The target was pyridoxamine 5'-phosphate oxidase from Streptomycetaceae.

Target sequence: MTASFHQTASPTEQLGRQEALALLGSVPIGRLVFSHQALPAVRPVNHVLLDDFVVIRAHHGAALLGPARDGAVVAYEADAFDVERRTGWSVVVTGAARIVTDPRLRRRYRDAVEPWVGGGMTHVVSIGLDMVTGFRIHPRPGG

Starting minibinder sequence: MSREAKRELRSLIRLLRKAMSQPQNKIVKHLVVGLIRDHLAMNGVDDEAITRKLEEAERVIPYDAARAERIGEELIALLKRYL

This is the structural model for those sequences.
């Protein structure tokens, strides 16, 4: 019989919404998860939390623009882990993705998201904060 | 169910309706169904009718988008009993 290592005394704590969003906003990079051609796709992107949205930039032609045009439900994950202390957190936002089309809003959001990846023509995508889940991993006793 | 848990359930209902209305979004439909299952478990809701409807949704999502959407509406009706 194999022991279930996911059930060993892992000191995890569910995050409340407010703390989860504060953590998500504290890092500049996360991962967008969406369906592309019936397959899961994962894209690392820069983000900010702004006006109750996760706001990202996507280059022209990016696969995520299809779902964003359709207002599709996507997931967005961000995390930070300390490998030596074996601690950290992970937050997932699940909500509708939309292309920001209002020119003033698009410009404001575009300027707020610093481009770590890519230049050239970009689109601004907002992701609603409809469901926010997260957990924290605490240090193990005696470890 | 706490006020916060009910607010989260309302959000999940909105996400489910949106996901089910999008035929191409099969993986996200499964994601939202899983989020609902996890939410109910974390809040001590053990409802056999909901469990059966979640299982029915999971079976149908890969094959019949129109039927999955109807199952989603039936699931929503059951979930609203906890709001």
């Amino acid at each position: 019989m194999t022991a279930s290592f996911h059930q060993t005394a892992s000191p995890t704590e569910q995050l409340g919404r407010q703390e989860a969003l504060a953590l998500l906003g504290s890092v500049p990079i996360g991962r967008l998860v969406f369906s592309h051609q019936a397959l899961p796709a994962v894209r690392p992107v820069n983000h900010v939390l702004l006006d109750d949205f996760v706001v990202i930039r996507a280059h022209h032609g990016a696969a995520l623009l299809g779902p964003a045009r359709d207002g599709a439900v996507v997931a967005y994950e961000a995390d930070a882990f300390d490998v030596e202390r074996r601690t950290g957190w992970s937050v997932v936002v699940t909500g509708a993705a939309r292309i920001v089309t209002d020119p003033r809003l698009r410009r404001r959001y575009r300027d707020a998201v610093e481009p770590w990846v890519g230049g050239g023509m970009t689109h601004v995508v907002s992701i609603g904060l409809d469901m926010v889940t997260g957990f924290r991993i605490h240090p193990r006793p005696g470890g | 169910m706490s006020r916060e848990a009910k607010r989260e359930l309302r959000s999940l209902i909105r996400l489910l309706r949106k996901a089910m209305s999008q035929p191409q979004n099969k993986i996200v439909k499964h994601l939202v169904v899983g989020l609902i299952r996890d939410h109910l478990a974390m809040n001590g809701v053990d409802d056999e009718a909901i469990t059966r409807k979640l299982e029915e949704a999971e079976r149908v999502i890969p094959y019949d988008a129109a039927r999955a959407e109807r199952i989603g509406e039936e699931l929503i009706a059951l979930l609203k009993r906890y709001l």

All structures and binding outcomes described here were computed, and none came from measurement.

## Trial 1

With Ile27→Phe/Val28→Tyr in the binder's second helix, the modelled interface deteriorated sharply relative to the starting design. Ile27 had rested against target Leu39 and Pro40, and Val28 against target Val73. The variant could not be placed reliably on the target. Two aromatic rings may have been too bulky here, although neither substitution could be blamed individually.

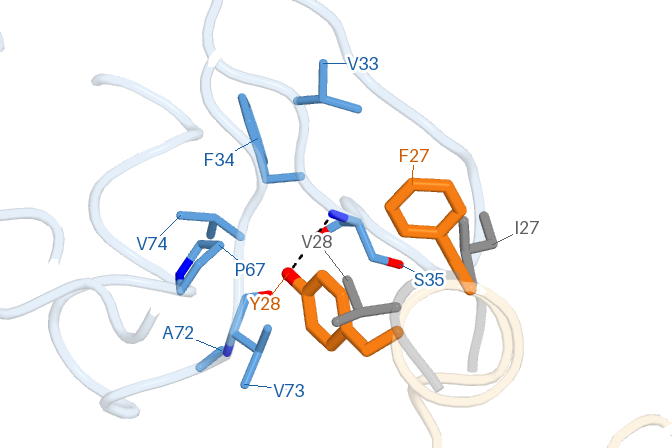
Ile27→Phe/Val28→Tyr near target Val33, Ser35 and Val73, with old side chains in gray, new ones in orange and target residues in blue. Throughout, dashed lines are the polar contacts of just the one model drawn; the text goes by what most predictions agree on, which may be fewer bonds.

## Trial 2

Leu15→Val, in the first helix, scored far below the starting design. Leucine had lain against target Val73, Thr94, Gly95 and Asp130, whereas the variant had no dependable binding geometry. Valine is also hydrophobic, but its shorter, β-branched side chain probably could not span this patch.

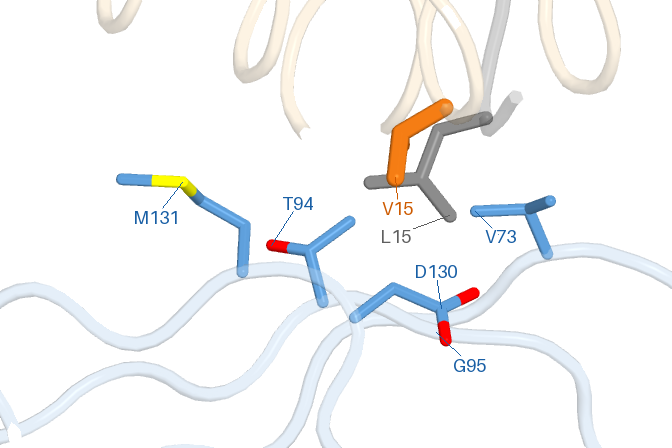
Leu15→Val beside target Val73, Thr94, Gly95 and Asp130.

## Trial 3

Glu4→Lys/Met42→Thr left predicted affinity about level and was not kept. In the first helix, Glu4 had only grazed target Arg17, and lysine found no lasting partner. In the second, threonine retained little of methionine's contact with target Gln14. Binder Ala19 also gained contact with target Val73, while binder Ile27 lost target Leu39. Both substituted positions appeared peripheral.

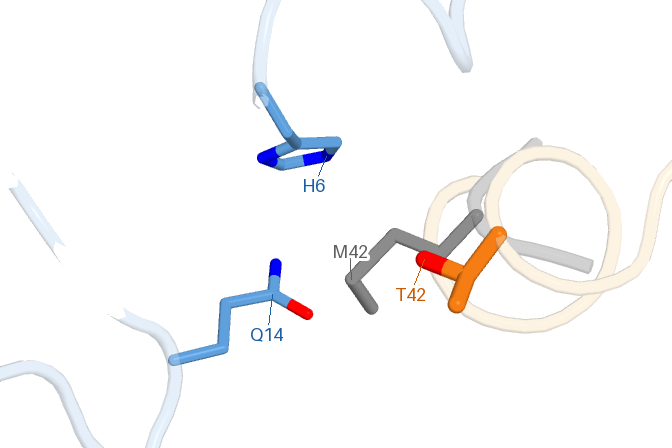
Met42→Thr with target His6 and Gln14.

## Trial 4

Val28→Met raised predicted affinity greatly, and this variant became the running best. Valine had reached only target Val73, whereas methionine also met Val33, Phe34 and Val74. Binder Ala19 came into contact with target Val73 as well. The long, flexible side chain probably covered a hydrophobic surface on the target's strands that valine was too short to reach.

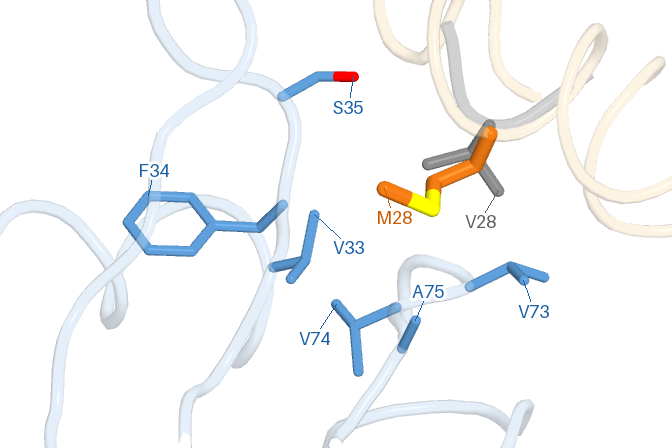
Val28→Met among target Val33, Phe34, Val73 and Val74.

## Trial 5

The first-helix substitution Glu8→Tyr came out far behind the running best in the prediction. Tyrosine preserved glutamate's contact with target Met131 and added one with Arg17, and binder Arg14 formed a salt bridge to target Asp130. These apparent gains did not explain the result.

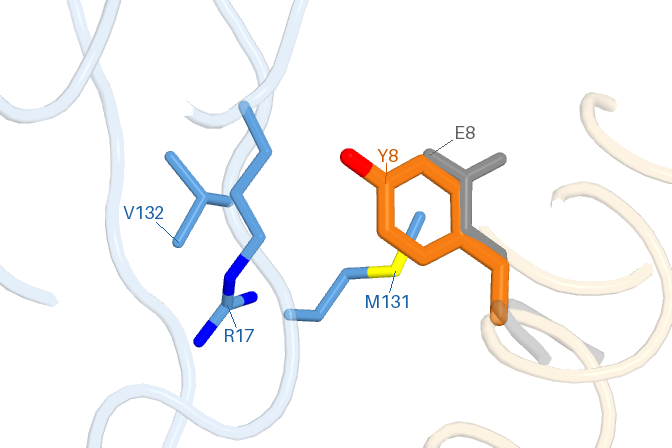
Glu8→Tyr near target Arg17, Met131 and Val132.

## Trial 6

The modelled interaction got stronger with Glu8→Asp/Ile27→Val, and both substitutions were carried forward. Aspartate touched target Met131, as glutamate had. Valine kept isoleucine's backbone hydrogen bond to target Ser35 and its contact with Pro40, and additionally nestled against target Ser35 and Leu39. The smaller side chain may have fitted this strand and loop more closely, but the contributions of the two substitutions were not separated.

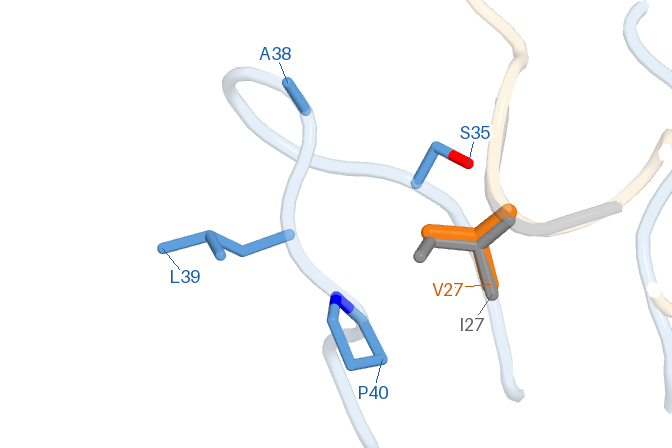
Ile27→Val beside target Ser35, Leu39 and Pro40.

## Trial 7

Predicted affinity fell steeply with Gln22→Ala/Leu35→Met, and the pair was dropped. From the binder's loop, Gln22 had hydrogen-bonded to the backbone of target Gly71 and Val73 and touched Ala72. Alanine, which lacks the side-chain amide, made no persistent contact. In the second helix, methionine kept leucine's contact with target Thr94 and added Met131.

Binder Ser11 and Leu15 gained contacts around target Met131, but binder Ala19 lost target Val73, and binder Val27 lost its hold on target Ser35. Removal of a loop anchor was a plausible cause, though the methionine may have contributed.

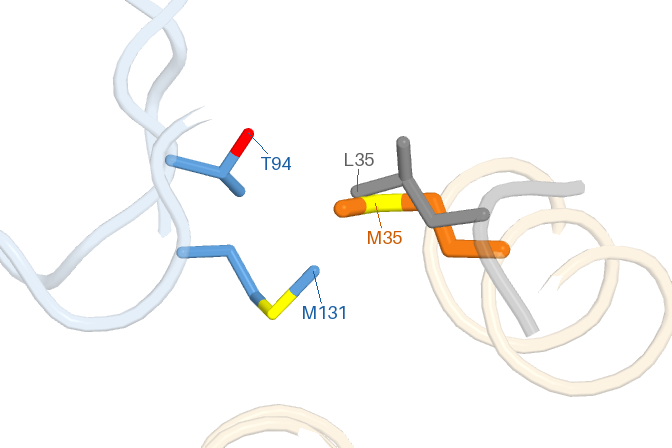
Leu35→Met with target Thr94 and Met131.

## Trial 8

Ser11→His/Gln22→His scored far below the running best. In the first helix, Ser11 had hydrogen-bonded to the backbone of target Asp130, against which histidine merely rested. His22 touched target Ala72 and bonded to Asp70, but lacked glutamine's bonds to the Gly71 and Val73 backbone. The new bond probably did not compensate for those lost at the two positions.

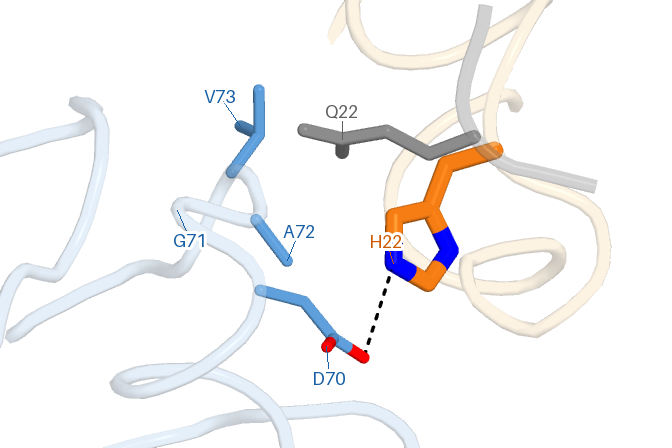
Gln22→His near target Asp70, Gly71, Ala72 and Val73.

## Trial 9

Leu31→His, in the second helix, improved the modelled interface and joined the running best. Leucine had only brushed target Ala75 and Thr94, whereas histidine settled against Thr94 and formed a hydrogen bond with it. Threonine offers both a methyl and a hydroxyl group, so a polar ring plausibly suited it better. The gain came even though binder Met28 lost contact with target Phe34.

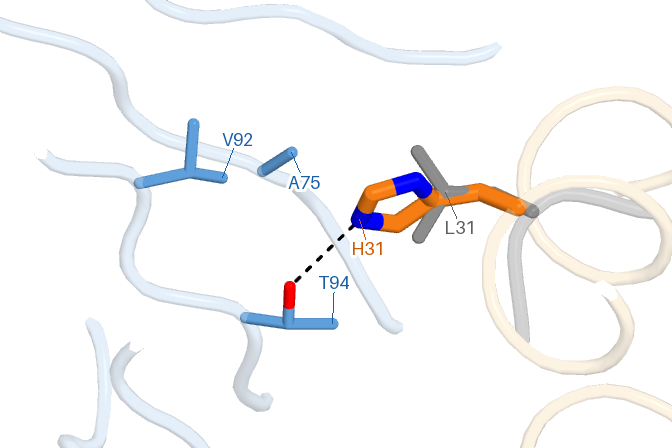
Leu31→His beside target Ala75, Val92 and Thr94.

## Trial 10

With Met42→Glu, the modelled interaction was essentially unchanged, and methionine was retained. Glutamate maintained the contact with target Gln14 and added a hydrogen bond to it. At the rim of an interface, competition from water may leave such a bond with little net value.

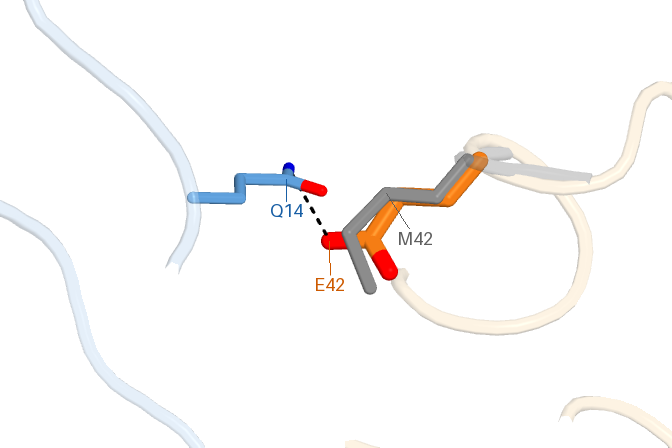
Met42→Glu next to target Gln14.

## Trial 11

Leu35→Phe made the modelled interaction much weaker. Leucine had sat against target Thr94, but phenylalanine lay against target Met131 and Thr133 instead. The larger, rigid ring apparently could not occupy leucine's place, suggesting that shape mattered here as well as hydrophobicity.

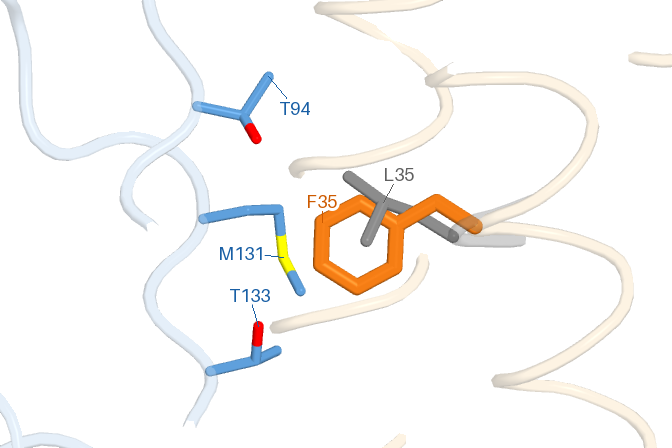
Leu35→Phe with target Thr94, Met131 and Thr133.

## Trial 12

Met28→Val, which restored the starting residue, came out behind the running best in the prediction. Methionine had touched target Val33, Val73 and Val74, of which valine kept only Val73. Binder Val27 also ceased to nestle against target Ser35. The result agreed with trial 4 in favoring a longer reach, and methionine stayed.

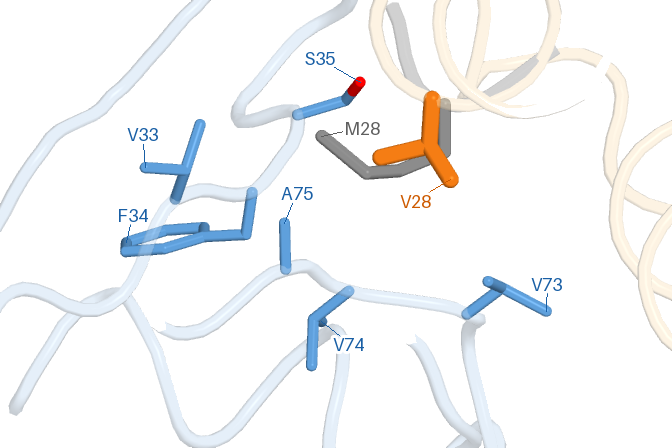
Met28→Val among target Val33, Val73 and Val74.

## Trial 13

The modelled interface deteriorated severely with Leu15→Tyr/Gln24→Phe. Leu15 had contacted target Val73, Thr94 and Asp130, while Gln24, in the binder's loop, had only skimmed target Ser35 and Ala38. No trustworthy arrangement of the complex emerged. The central location of Leu15 made its replacement the likelier cause, although this trial did not isolate it.

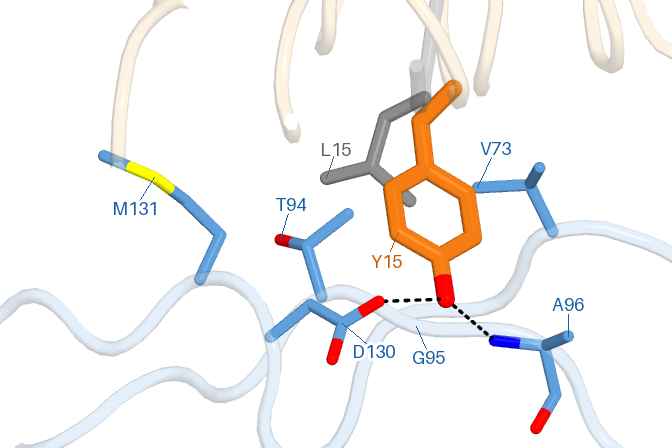
Leu15→Tyr near target Val73, Thr94 and Asp130.

## Trial 14

Leu15→Asn/His39→Arg scored far below the running best. Asparagine put a short, polar amide where leucine had met target Val73, Thr94 and Asp130. His39, in the binder's second helix, had made only glancing contact with target Met131. The variant's placement was too uncertain to assign new contacts. Lost hydrophobic packing offered one explanation, but an effect of the arginine could not be excluded.

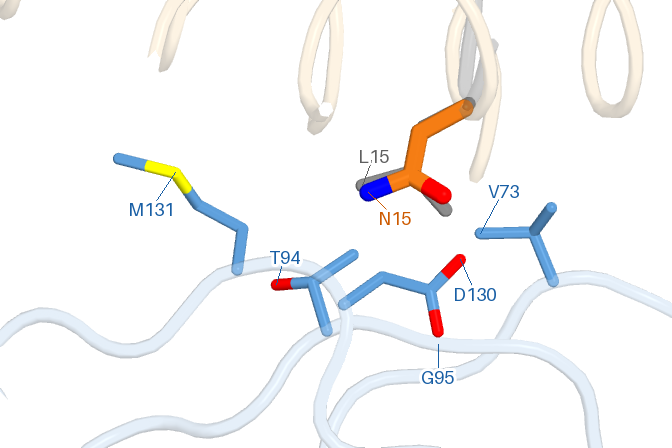
Leu15→Asn, superimposed on the earlier design's pose, with target Val73, Thr94 and Asp130.

## Trial 15

Lys26→His, at the start of the second helix, finished about even with the running best in the prediction and was not adopted. Lysine had scarcely reached target Ser35, and histidine leaned on target Ala38. Contact with this small loop residue seemed to add little.

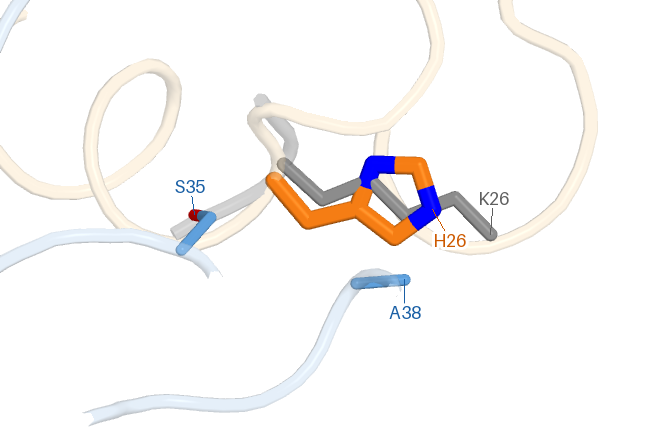
Lys26→His beside target Ser35 and Ala38.

## Trial 16

Predicted affinity fell sharply with Leu15→Arg. Leucine's contacts with target Val73, Thr94 and Asp130 gave way to a complex with no well-defined orientation. Although target Asp130 offered an opposite charge nearby, a long, charged side chain was probably difficult to bury in the space that leucine had filled.

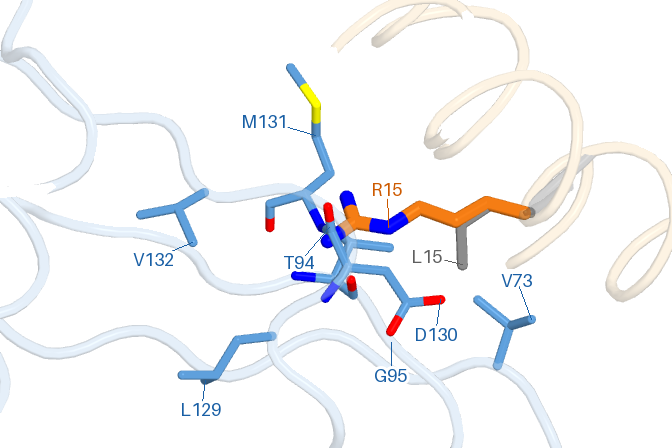
Leu15→Arg, superimposed on the earlier design's pose, with target Val73, Thr94 and Asp130.

## The best design

The variant from trial 9 ranked highest overall, far above the starting design in the prediction. It carried Glu8→Asp/Ile27→Val/Val28→Met/Leu31→His.

Final sequence: MSREAKRDLRSLIRLLRKAMSQPQNKVMKHHVVGLIRDHLAMNGVDDEAITRKLEEAERVIPYDAARAERIGEELIALLKRYL

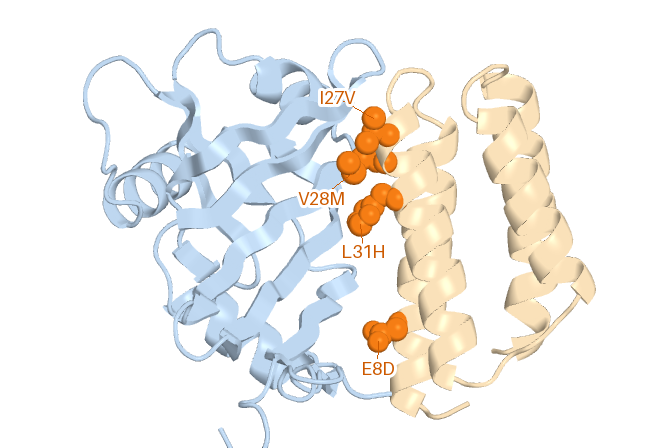
The final complex, with the target in pale blue, the binder in pale orange and the side chains from Glu8→Asp/Ile27→Val/Val28→Met/Leu31→His as orange spheres.

## What the target wanted from a binder

The predictions favored closely fitted, non-aromatic hydrophobic side chains at binder positions 15, 28 and 35, facing the target's strands. Leu15 bridged target Val73 and Thr94, Met28 reached target Val33, Val73 and Val74, and Leu35 lay against target Thr94. Beside them, position 31 benefited from a histidine able to hydrogen-bond to target Thr94.

Around this core, the favored design kept Ser11 and Gln22 bonded to the target's backbone, although each was replaced only alongside another substitution. Binder Asn25, bonded to target Ser35 and Val73, was never varied. The compact Asp8 and Val27 were favored as a pair, while binder positions 4, 26 and 42 seemed indifferent to the substitutions tried.

The predictions argued most consistently against replacing binder Leu15, since variants with a smaller, aromatic, polar or charged residue there all fared far worse. They also disfavored valine at binder position 28, tyrosine at 8, phenylalanine at 35, and aromatic rings at 27 and 28 together.